Designing a minibinder for FlgN

The target is the FlgN protein from Planctomycetales.

Target sequence: METEVLASLIEKKFEVLSLLRQLARAQVNIVHDGDTTRLMKLLATKQNLLNQLKQLEQQLDPFRDQDPDSRRWRSQECREQARDMATRCESLLSEIMLIEKQCEGELILRRDTAATRLQGIHSVTQATDAYLSDGPVHSQLDLSSDR

Starting binder: MSDEWRELLEAYRAVLGTLKEINEQLEDDVDFQPDPEARERMRARIRALNAEFEELLRELDDR

Here is the predicted structure of the unmutated complex.
Amino acid sequence: METEVLASLIEKKFEVLSLLRQLARAQVNIVHDGDTTRLMKLLATKQNLLNQLKQLEQQLDPFRDQDPDSRRWRSQECREQARDMATRCESLLSEIMLIEKQCEGELILRRDTAATRLQGIHSVTQATDAYLSDGPVHSQLDLSSDR
Amino acid sequence: MSDEWRELLEAYRAVLGTLKEINEQLEDDVDFQPDPEARERMRARIRALNAEFEELLRELDDR
């Protein structure tokens, strides 16, 4: 039945979004740990799942031209179950967005903090060299750029 | 250093951009709602969420 195909697509959509939420929750921990290598791998996995979701959206396109009130469901319960699942998909995406907002703020802070610490190391080294001007410079190793 | 962070943030921007595209497509799913006012409320929520994704993407570009 046409409505059974529609319901199946919505269920698959929910399953993919559930996995994306799980990955977003794992992303919080990876960002807190500062593990950029694991984060790159996680982002690649998320992009793969998002591409699957886009394919599901393409399969939904034929249903988008229909009058939703004219569809012939097997029962009212089946229609309500599909509606509930679609609502849950929207809620999942809202939850994912909130997690991404938190993670973005953390990532920007970590990038900016790393850049500031490197500049601070350079400034201290240069000031120390200036104060020790009467002989060979007792410099700390300048590793700021190579780390 | 900047190359690693640049690649990371570019990958993250791509993920956020794709999430925004998916959110825009959810407007068609609101057609399952039982009445026009419920449909319009869900569309308003989806548009608000899309604006949040746009802000996140702008923040990544605004160094």
């Amino acid at each position: 039945m046409e409505t059974e195909v529609l319901a199946s697509l919505i269920e698959k959509k929910f399953e993919v979004l559930s996995l994306l939420r799980q990955l977003a929750r794992a992303q919080v921990n990876i960002v807190h740990d500062g593990d950029t290598t694991r984060l790159m791998k996680l982002l690649a996995t998320k992009q793969n799942l998002l591409n699957q979701l886009k394919q599901l959206e393409q399969q939904l396109d034929p249903f988008r031209d229909q009058d939703p009130d004219s569809r012939r469901w097997r029962s009212q319960e089946c229609r309500e179950q599909a509606r509930d699942m679609a609502t849950r998909c929207e809620s999942l995406l809202s939850e994912i967005m909130l997690i991404e907002k938190q993670c973005e703020g953390e990532l920007i802070l970590r990038r900016d903090t790393a850049a500031t610490r490197l500049q601070g190391i350079h400034s201290v080294t240069q000031a120390t060299d200036a104060y020790l001007s009467d002989g060979p410079v007792h410099s700390q190793l300048d590793l700021s750029s190579d780390r | 250093m900047s190359d690693e962070w640049r690649e990371l943030l570019e990958a993250y921007r791509a993920v956020l951009g794709t999430l925004k595209e998916i959110n825009e497509q959810l407007e068609d799913d609101v057609d399952f709602q039982p009445d026009p006012e419920a449909r319009e409320r869900m569309r308003a929520r989806i548009r608000a969420l899309n604006a949040e994704f746009e802000e996140l993407l702008r923040e990544l570009d605004d160094r």

Every structure and binding outcome here is a computed prediction, with no affinity experiments behind it.

1. Problem: The starting binder is the first incumbent, or best design so far. If it received Leu60Gln, would you predict a stronger or weaker binder? Solution: Much weaker, as modelled. Leu60, late in the binder's second helix, packs against the target's Glu104 and Ile108, whereas glutamine only grazes them. A polar amide probably covers this patch less well than a branched hydrocarbon.

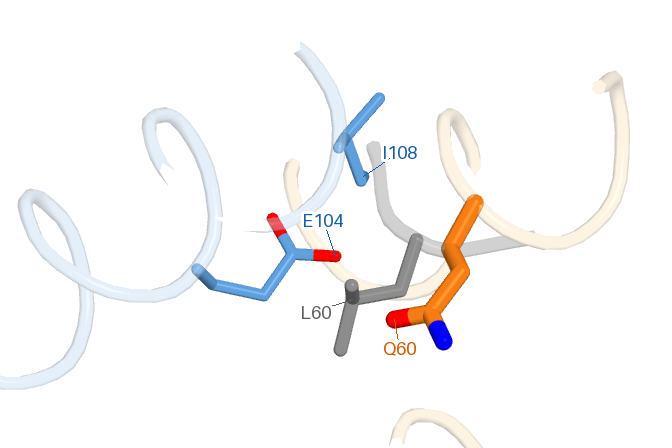
Leu60Gln beside target Glu104 and Ile108, with the old side chain gray, the new one orange and target residues blue. Each close-up shows one of several predicted models, with close polar atoms joined by dashes; only those that persist from model to model count as bonds in the text.

2. Problem: What is the predicted binding outcome of Leu8Phe, Asp31Val, Arg39Leu and Met42Gln together? Solution: A large predicted reduction. In the binder's first helix, Phe8 trades the target's Thr36 for Leu43 and Leu107, while Val31 loosens contact with target Pro68. In the second helix, Leu39 cannot keep arginine's salt bridge to target Asp69, and Gln42 lets go of target Thr87. No single edit can be blamed.

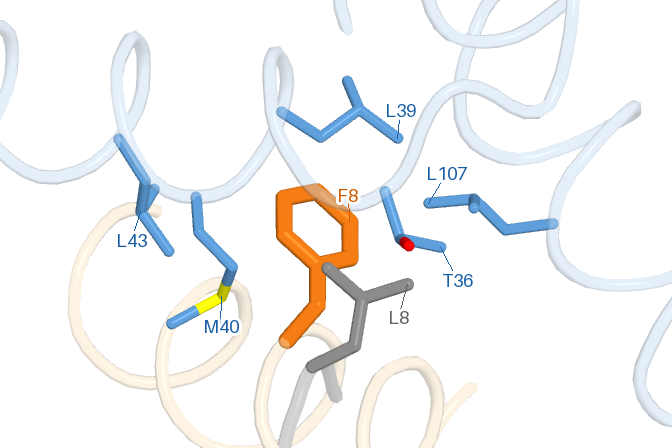
Leu8Phe with target Thr36, Leu39, Met40, Leu43 and Leu107.

3. Problem: Does combining Leu16Ala, Leu19Ala, Asp28Glu and Phe53Met help or harm predicted binding? Solution: It harms it. Both alanines, in the first helix, lose the target's Glu100, and Ala19 also loses Ile96. Glu28 makes a salt bridge to target Arg64, and Met53 still meets target Met97. The lost packing plausibly outweighs the added charge pair.

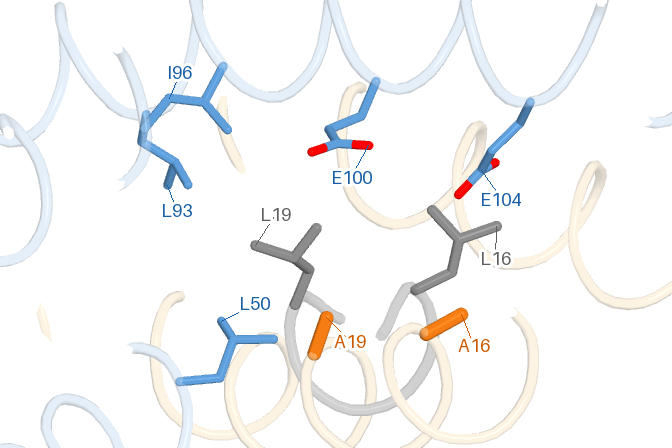
Leu19Ala and Leu16Ala with target Leu50, Leu93, Ile96, Glu100 and Glu104.

4. Problem: Is Phe32Leu expected to be affinity-enhancing or affinity-reducing? Solution: Expected to be enhancing. At the end of the binder's first helix, Phe32 touches the target's Leu6, Ile10, Trp73, Arg83 and Ala86, while leucine keeps only Trp73 and Arg83. The smaller side chain may fit more comfortably, though the contacts alone do not explain the gain. This mutant becomes the incumbent.

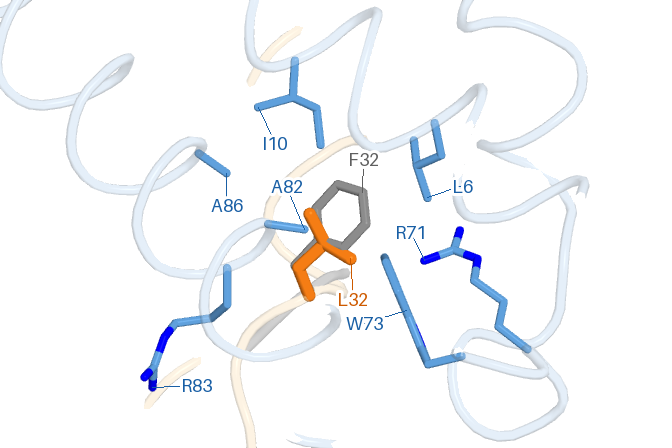
Phe32Leu with target Leu6, Ile10, Trp73, Arg83 and Ala86.

5. Problem: With Asp31Glu, Leu32Ile, Pro34Leu and Leu60Val, would you predict a stronger or weaker binder? Solution: Much weaker, by prediction. Glu31 pairs with the target's Arg79, and Leu34, in the binder's loop, rests on target Arg83. However, Ile32 has no lasting contact and Val60 hardly reaches target Glu104. Both branch closer to the backbone than leucine, which may spoil their fit, but neither is tested alone.

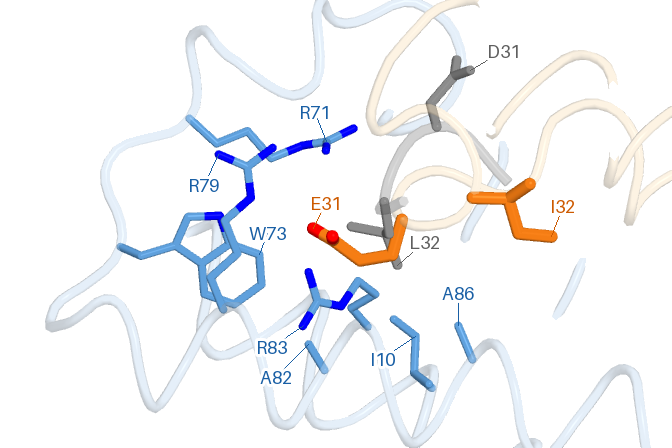
Leu32Ile and Asp31Glu with target Trp73, Arg79, Arg83 and Ala86.

6. Problem: What is the computed binding outcome of Leu8Phe alone? Solution: A large computed reduction. The ring keeps the target's Leu39 and Met40 and reaches Leu43 and Leu107, but leaves Thr36. The binder's Met1, Trp5 and Leu9 all lose target Arg111. Phenylalanine suits such hydrophobic neighbours chemically, so the cost may come from how the helix shifts around it in this incumbent.

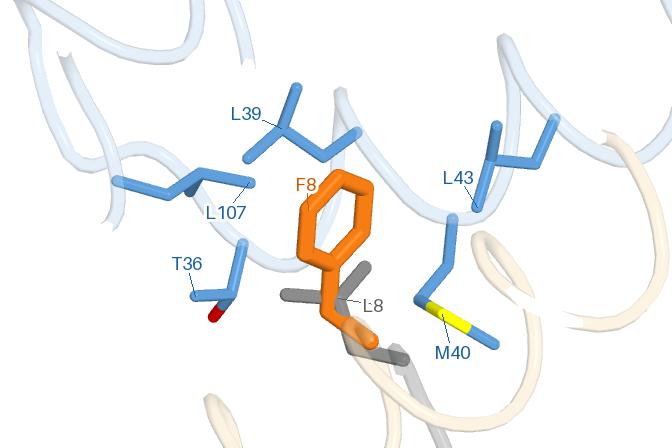
Leu8Phe among target Thr36, Leu39, Met40, Leu43 and Leu107.

7. Problem: Does Leu49Glu help or harm modelled binding? Solution: It harms it. Leu49, midway along the second helix, lies against the target's Leu93, Ser94 and Met97. Glutamate offers only a hydrogen bond to Ser94, which probably cannot repay the lost hydrophobic packing or the cost of bringing a charge to this surface.

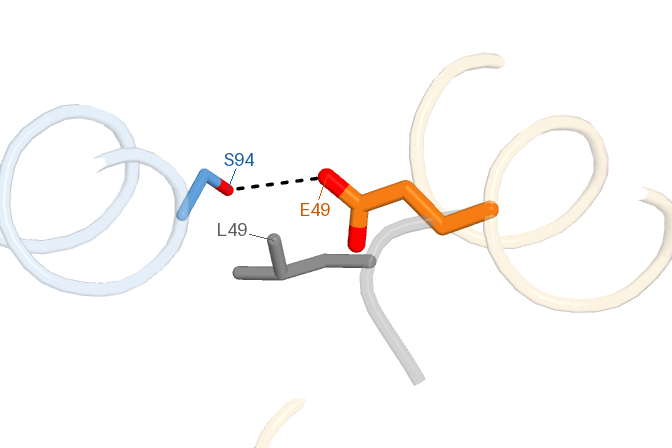
Leu49Glu near target Ser94, with the old binder laid onto the new pose.

8. Problem: Is the pair Leu19Ala and Leu26Ala expected to enhance or reduce affinity? Solution: Expected to reduce it greatly. Ala19 keeps the target's Leu50 but loses Ile96 and Glu100, and Ala26 no longer reaches target Glu90 or Leu93. The binder's Tyr12 and Leu16 also stop packing on target Glu100. Together, the short side chains probably leave the first helix poorly supported.

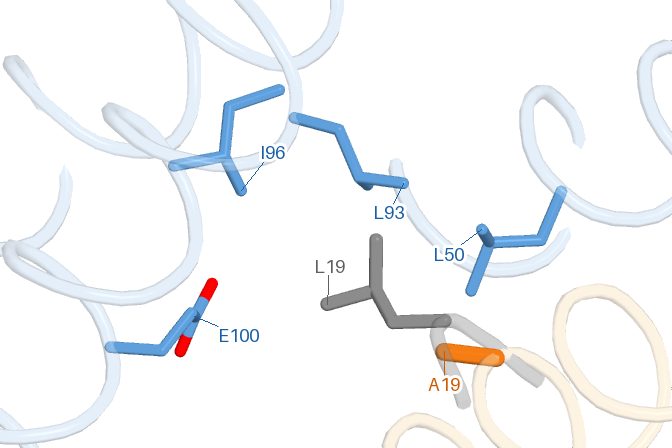
Leu19Ala with target Leu50, Leu93, Ile96 and Glu100.

9. Problem: If Gln33Arg and Glu59Ser were made, would you predict a stronger or weaker binder? Solution: Weaker, as computed. The loop residue Gln33 packs on the target's Arg83 and hydrogen-bonds to Thr87; arginine only brushes them, perhaps repelled by Arg83. Ser59 replaces a like-charge encounter with target Glu104 by a hydrogen bond. That looks favorable and makes the loop edit the likelier culprit, though this is unproven.

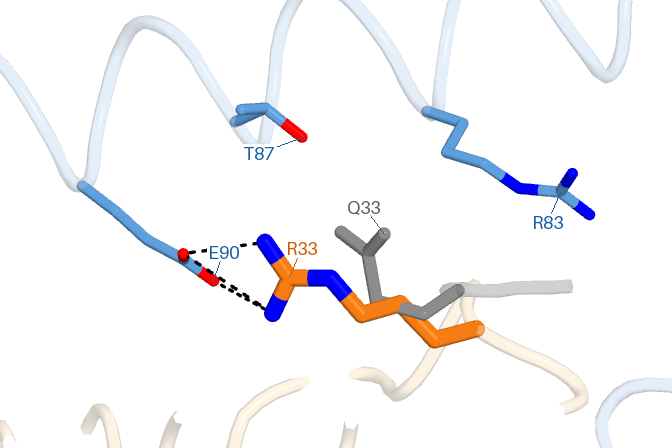
Gln33Arg with target Arg83, Thr87 and Glu90.

10. Problem: What is the predicted binding outcome of Ala11Thr with Arg45Lys? Solution: A predicted improvement. Thr11 meets the same target residues as alanine, Met40 and Leu43, while Lys45 packs against target Glu90 without arginine's salt bridge. Elsewhere, binder Glu7 reaches target Met40 and binder Asp31 pairs with target Arg71. The contacts do not clearly account for the gain, and both edits pass into the new incumbent.

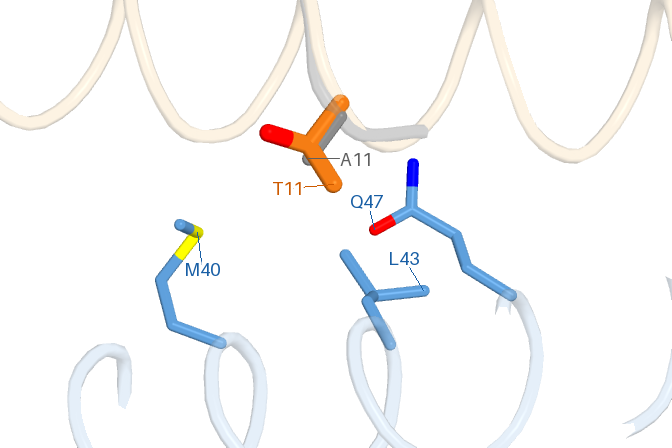
Ala11Thr with target Met40, Leu43 and Gln47.

11. Problem: Does Leu8Phe help or harm the predicted binding of this incumbent? Solution: It harms it greatly. The ring again exchanges the target's Thr36 for Leu43 and Leu107. Binder Trp5 shifts from target Arg111 toward Gly34 and Leu39, and farther along, binder Leu19 and Leu26 lose target Ile96 and Glu90, respectively. The extra bulk may reposition the helix unfavorably in this setting.

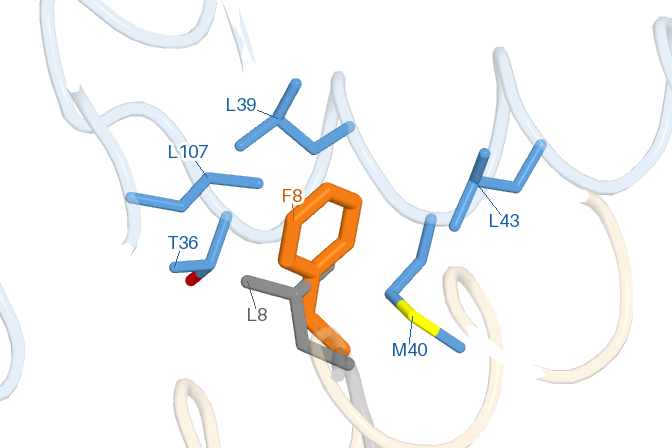
Leu8Phe beside target Thr36, Leu39, Met40, Leu43 and Leu107.

12. Problem: Is Leu56Val expected to be affinity-enhancing or affinity-reducing? Solution: Expected to be reducing. Either side chain at this second-helix position touches the target's Lys101 and Glu104, so the local contacts do not explain the drop. Valine is shorter and less suited to helices, which may matter. Far away, binder Asp31 loses its salt bridge to target Arg71.

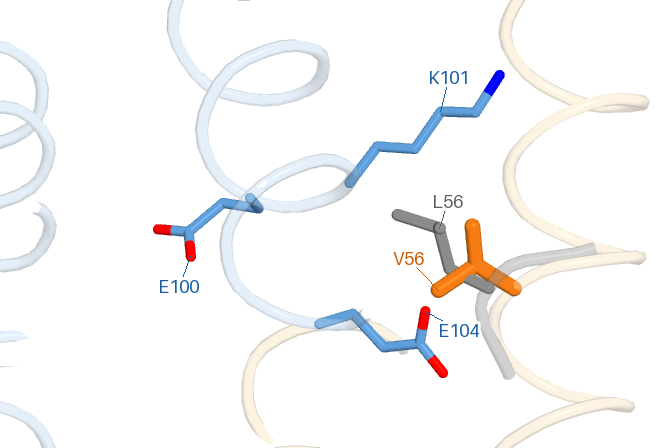
Leu56Val with target Glu100, Lys101 and Glu104.

13. Problem: With Val15Gln and Met42Phe, would you predict a stronger or weaker binder? Solution: Weaker, in the prediction. Val15 packs on the target's Gln47 and Leu50; glutamine keeps Leu50, reaches Lys46, and hydrogen-bonds to Gln47 and the Leu43 backbone. Phe42 settles against target Glu90, which methionine only skimmed. These gains do not explain the result, although binder Thr11, Tyr12 and Leu19 each lose some packing.

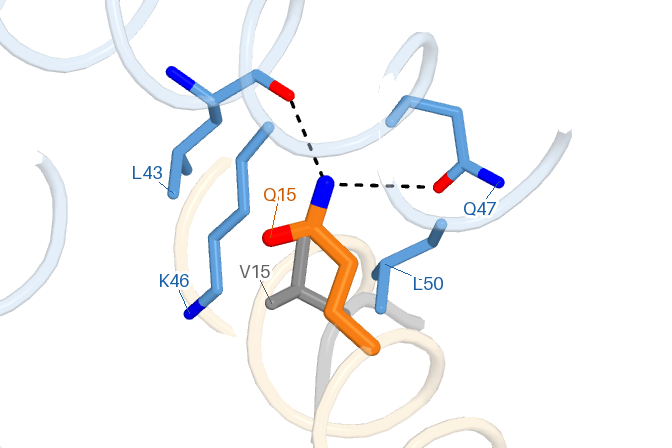
Val15Gln with target Leu43, Lys46, Gln47 and Leu50.

14. Problem: What is the modelled binding outcome of Arg6Asp with Leu8Phe? Solution: A large modelled reduction. Arg6, early in the first helix, has no stable partner, and aspartate only fleetingly meets the target's Arg111. Phe8 makes its usual exchange, while binder Leu19 loses target Ile96 and Glu100. Reversing the nearby charge does not offset the penalty seen with Phe8 alone.

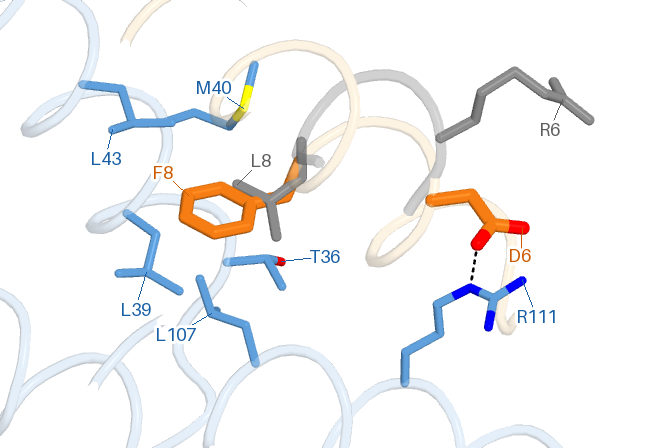
Leu8Phe and Arg6Asp with target Thr36, Leu39, Met40, Leu43, Leu107 and Arg111.

15. Problem: Does combining Glu7Asn, Leu8Val, Leu19Phe and Phe53Met help or harm computed binding? Solution: It harms it greatly. Val8 and Met53 keep their predecessors' partners, but Asn7 slips from the target's Met40, and Phe19 trades target Glu100 for Leu93. The binder's Val15, Leu16 and Thr18 all lose packing. The ring may disturb the middle of the helix, but its effect is not isolated.

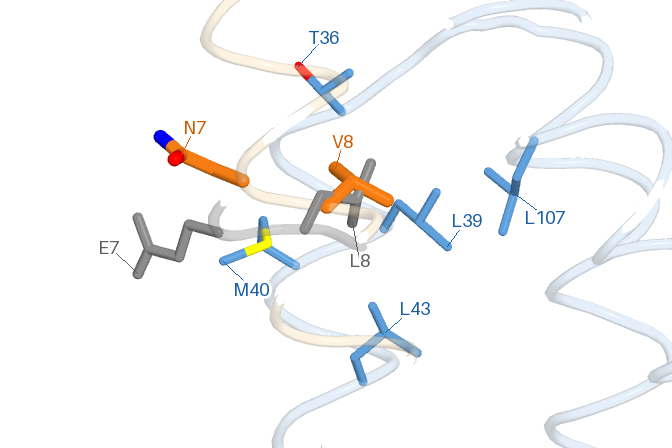
Leu8Val and Glu7Asn with target Thr36, Leu39, Met40, Leu43 and Leu107.

16. Problem: Is the set Leu8Phe, Val15Gln, Asp29Leu and Glu59Arg expected to enhance or reduce affinity? Solution: Expected to enhance it. Phe8 lies on the target's Leu39, Leu43 and Leu107, now without Thr36 or Met40, and Gln15 repeats its earlier hydrogen bonds. Leu29, late in the first helix, gives up a salt bridge with target Lys13 and packs on Ile10 and Ala86. Arg59 turns repulsion with target Glu104 into a salt bridge. Since Phe8 and Gln15 appeared in losing mutants, the other edits or the combination may be responsible. All four enter the new incumbent.

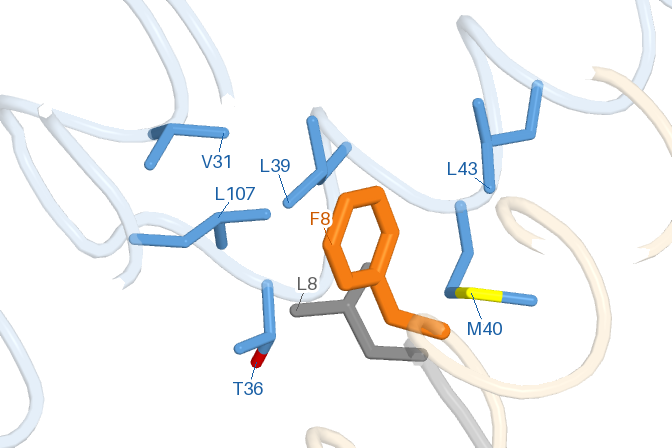
Leu8Phe with target Val31, Thr36, Leu39, Met40, Leu43 and Leu107.

17. Problem: If Gln25Ser were made, would you predict a stronger or weaker binder? Solution: Neither; predicted binding is comparable to before. Gln25, in the first helix, rests against the target's Glu57. Serine keeps that contact and hydrogen-bonds to Glu57 and target Lys13, perhaps gaining little because water satisfies those groups equally well. The incumbent keeps Gln25.

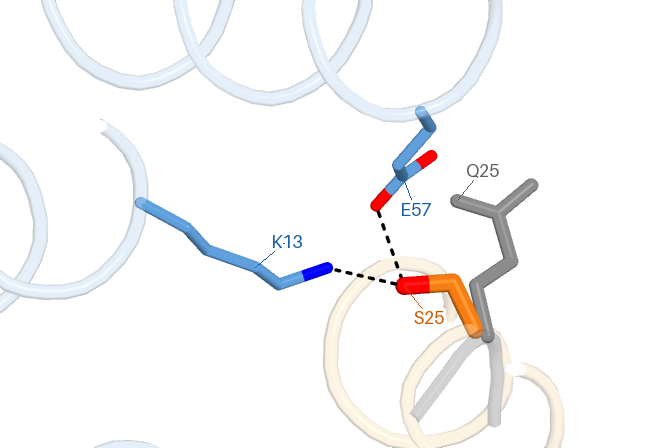
Gln25Ser with target Lys13 and Glu57.

18. Problem: What is the predicted binding outcome of Phe8Ala, Thr11Phe, Leu29Glu and Leu56Phe together? Solution: A large predicted reduction. Ala8 retains only the target's Leu39, though Phe11 spreads over target Met40, Leu43, Ala44 and Gln47. Glu29 restores the salt bridge to target Lys13, but abandons Ile10 and Ala86 and sits near the like-charged Glu57. Phe56 loses target Lys101. Lost hydrophobic packing and added repulsion are plausible causes that cannot be separated here.

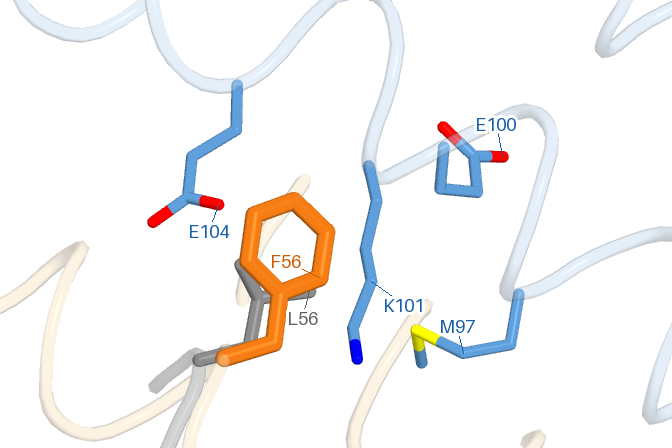
Leu56Phe with target Met97, Glu100, Lys101 and Glu104.

The best design overall is mutant 16, which carries Leu8Phe, Ala11Thr, Val15Gln, Asp29Leu, Phe32Leu, Arg45Lys and Glu59Arg. It is predicted to bind far better than the starting binder, with a confidently modelled interface.

Final binder: MSDEWREFLETYRAQLGTLKEINEQLEDLVDLQPDPEARERMRAKIRALNAEFEELLRRLDDR

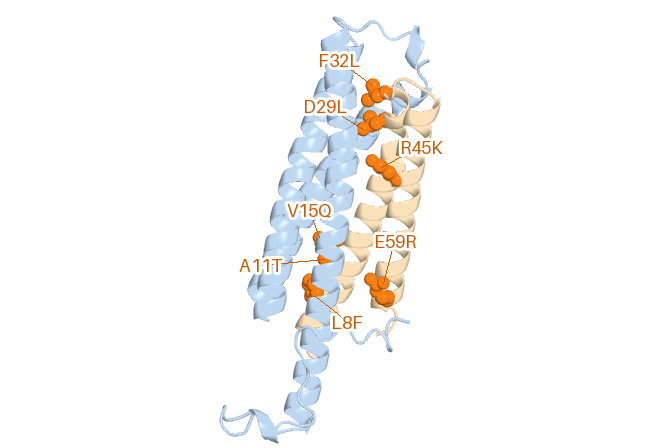
The final complex, with the target pale blue, the binder pale orange and side chains that differ from the start as orange spheres.

The predictions favor a binder that covers FlgN's helices with well-fitting hydrophobic side chains. Single edits support leucine at binder position 32, against target Trp73 and Arg83; at 49, against target Leu93 and Met97; and at 56 and 60, near target Glu104. Combined edits suggest keeping leucines at 16, 19 and 26, facing target Glu100, Leu50 and Leu93, respectively. Binder Trp5 and Tyr12, never varied, also appear to anchor the interface around target Leu107.

Among polar contacts, the predictions favor retaining binder Gln33 by target Thr87, while position 25 accepts glutamine or serine. Phe8, Gln15, Leu29 and Arg59 are favored as a set, bringing hydrophobic packing, hydrogen bonds and a positive charge opposite target Glu104; Phe8 without those partners is strongly disfavored. Thr11 and Lys45 are likewise supported only as a pair. The changes to avoid, by these predictions, are making the packing leucines polar, shortening them, or giving up hydrophobic coverage for an isolated hydrogen bond.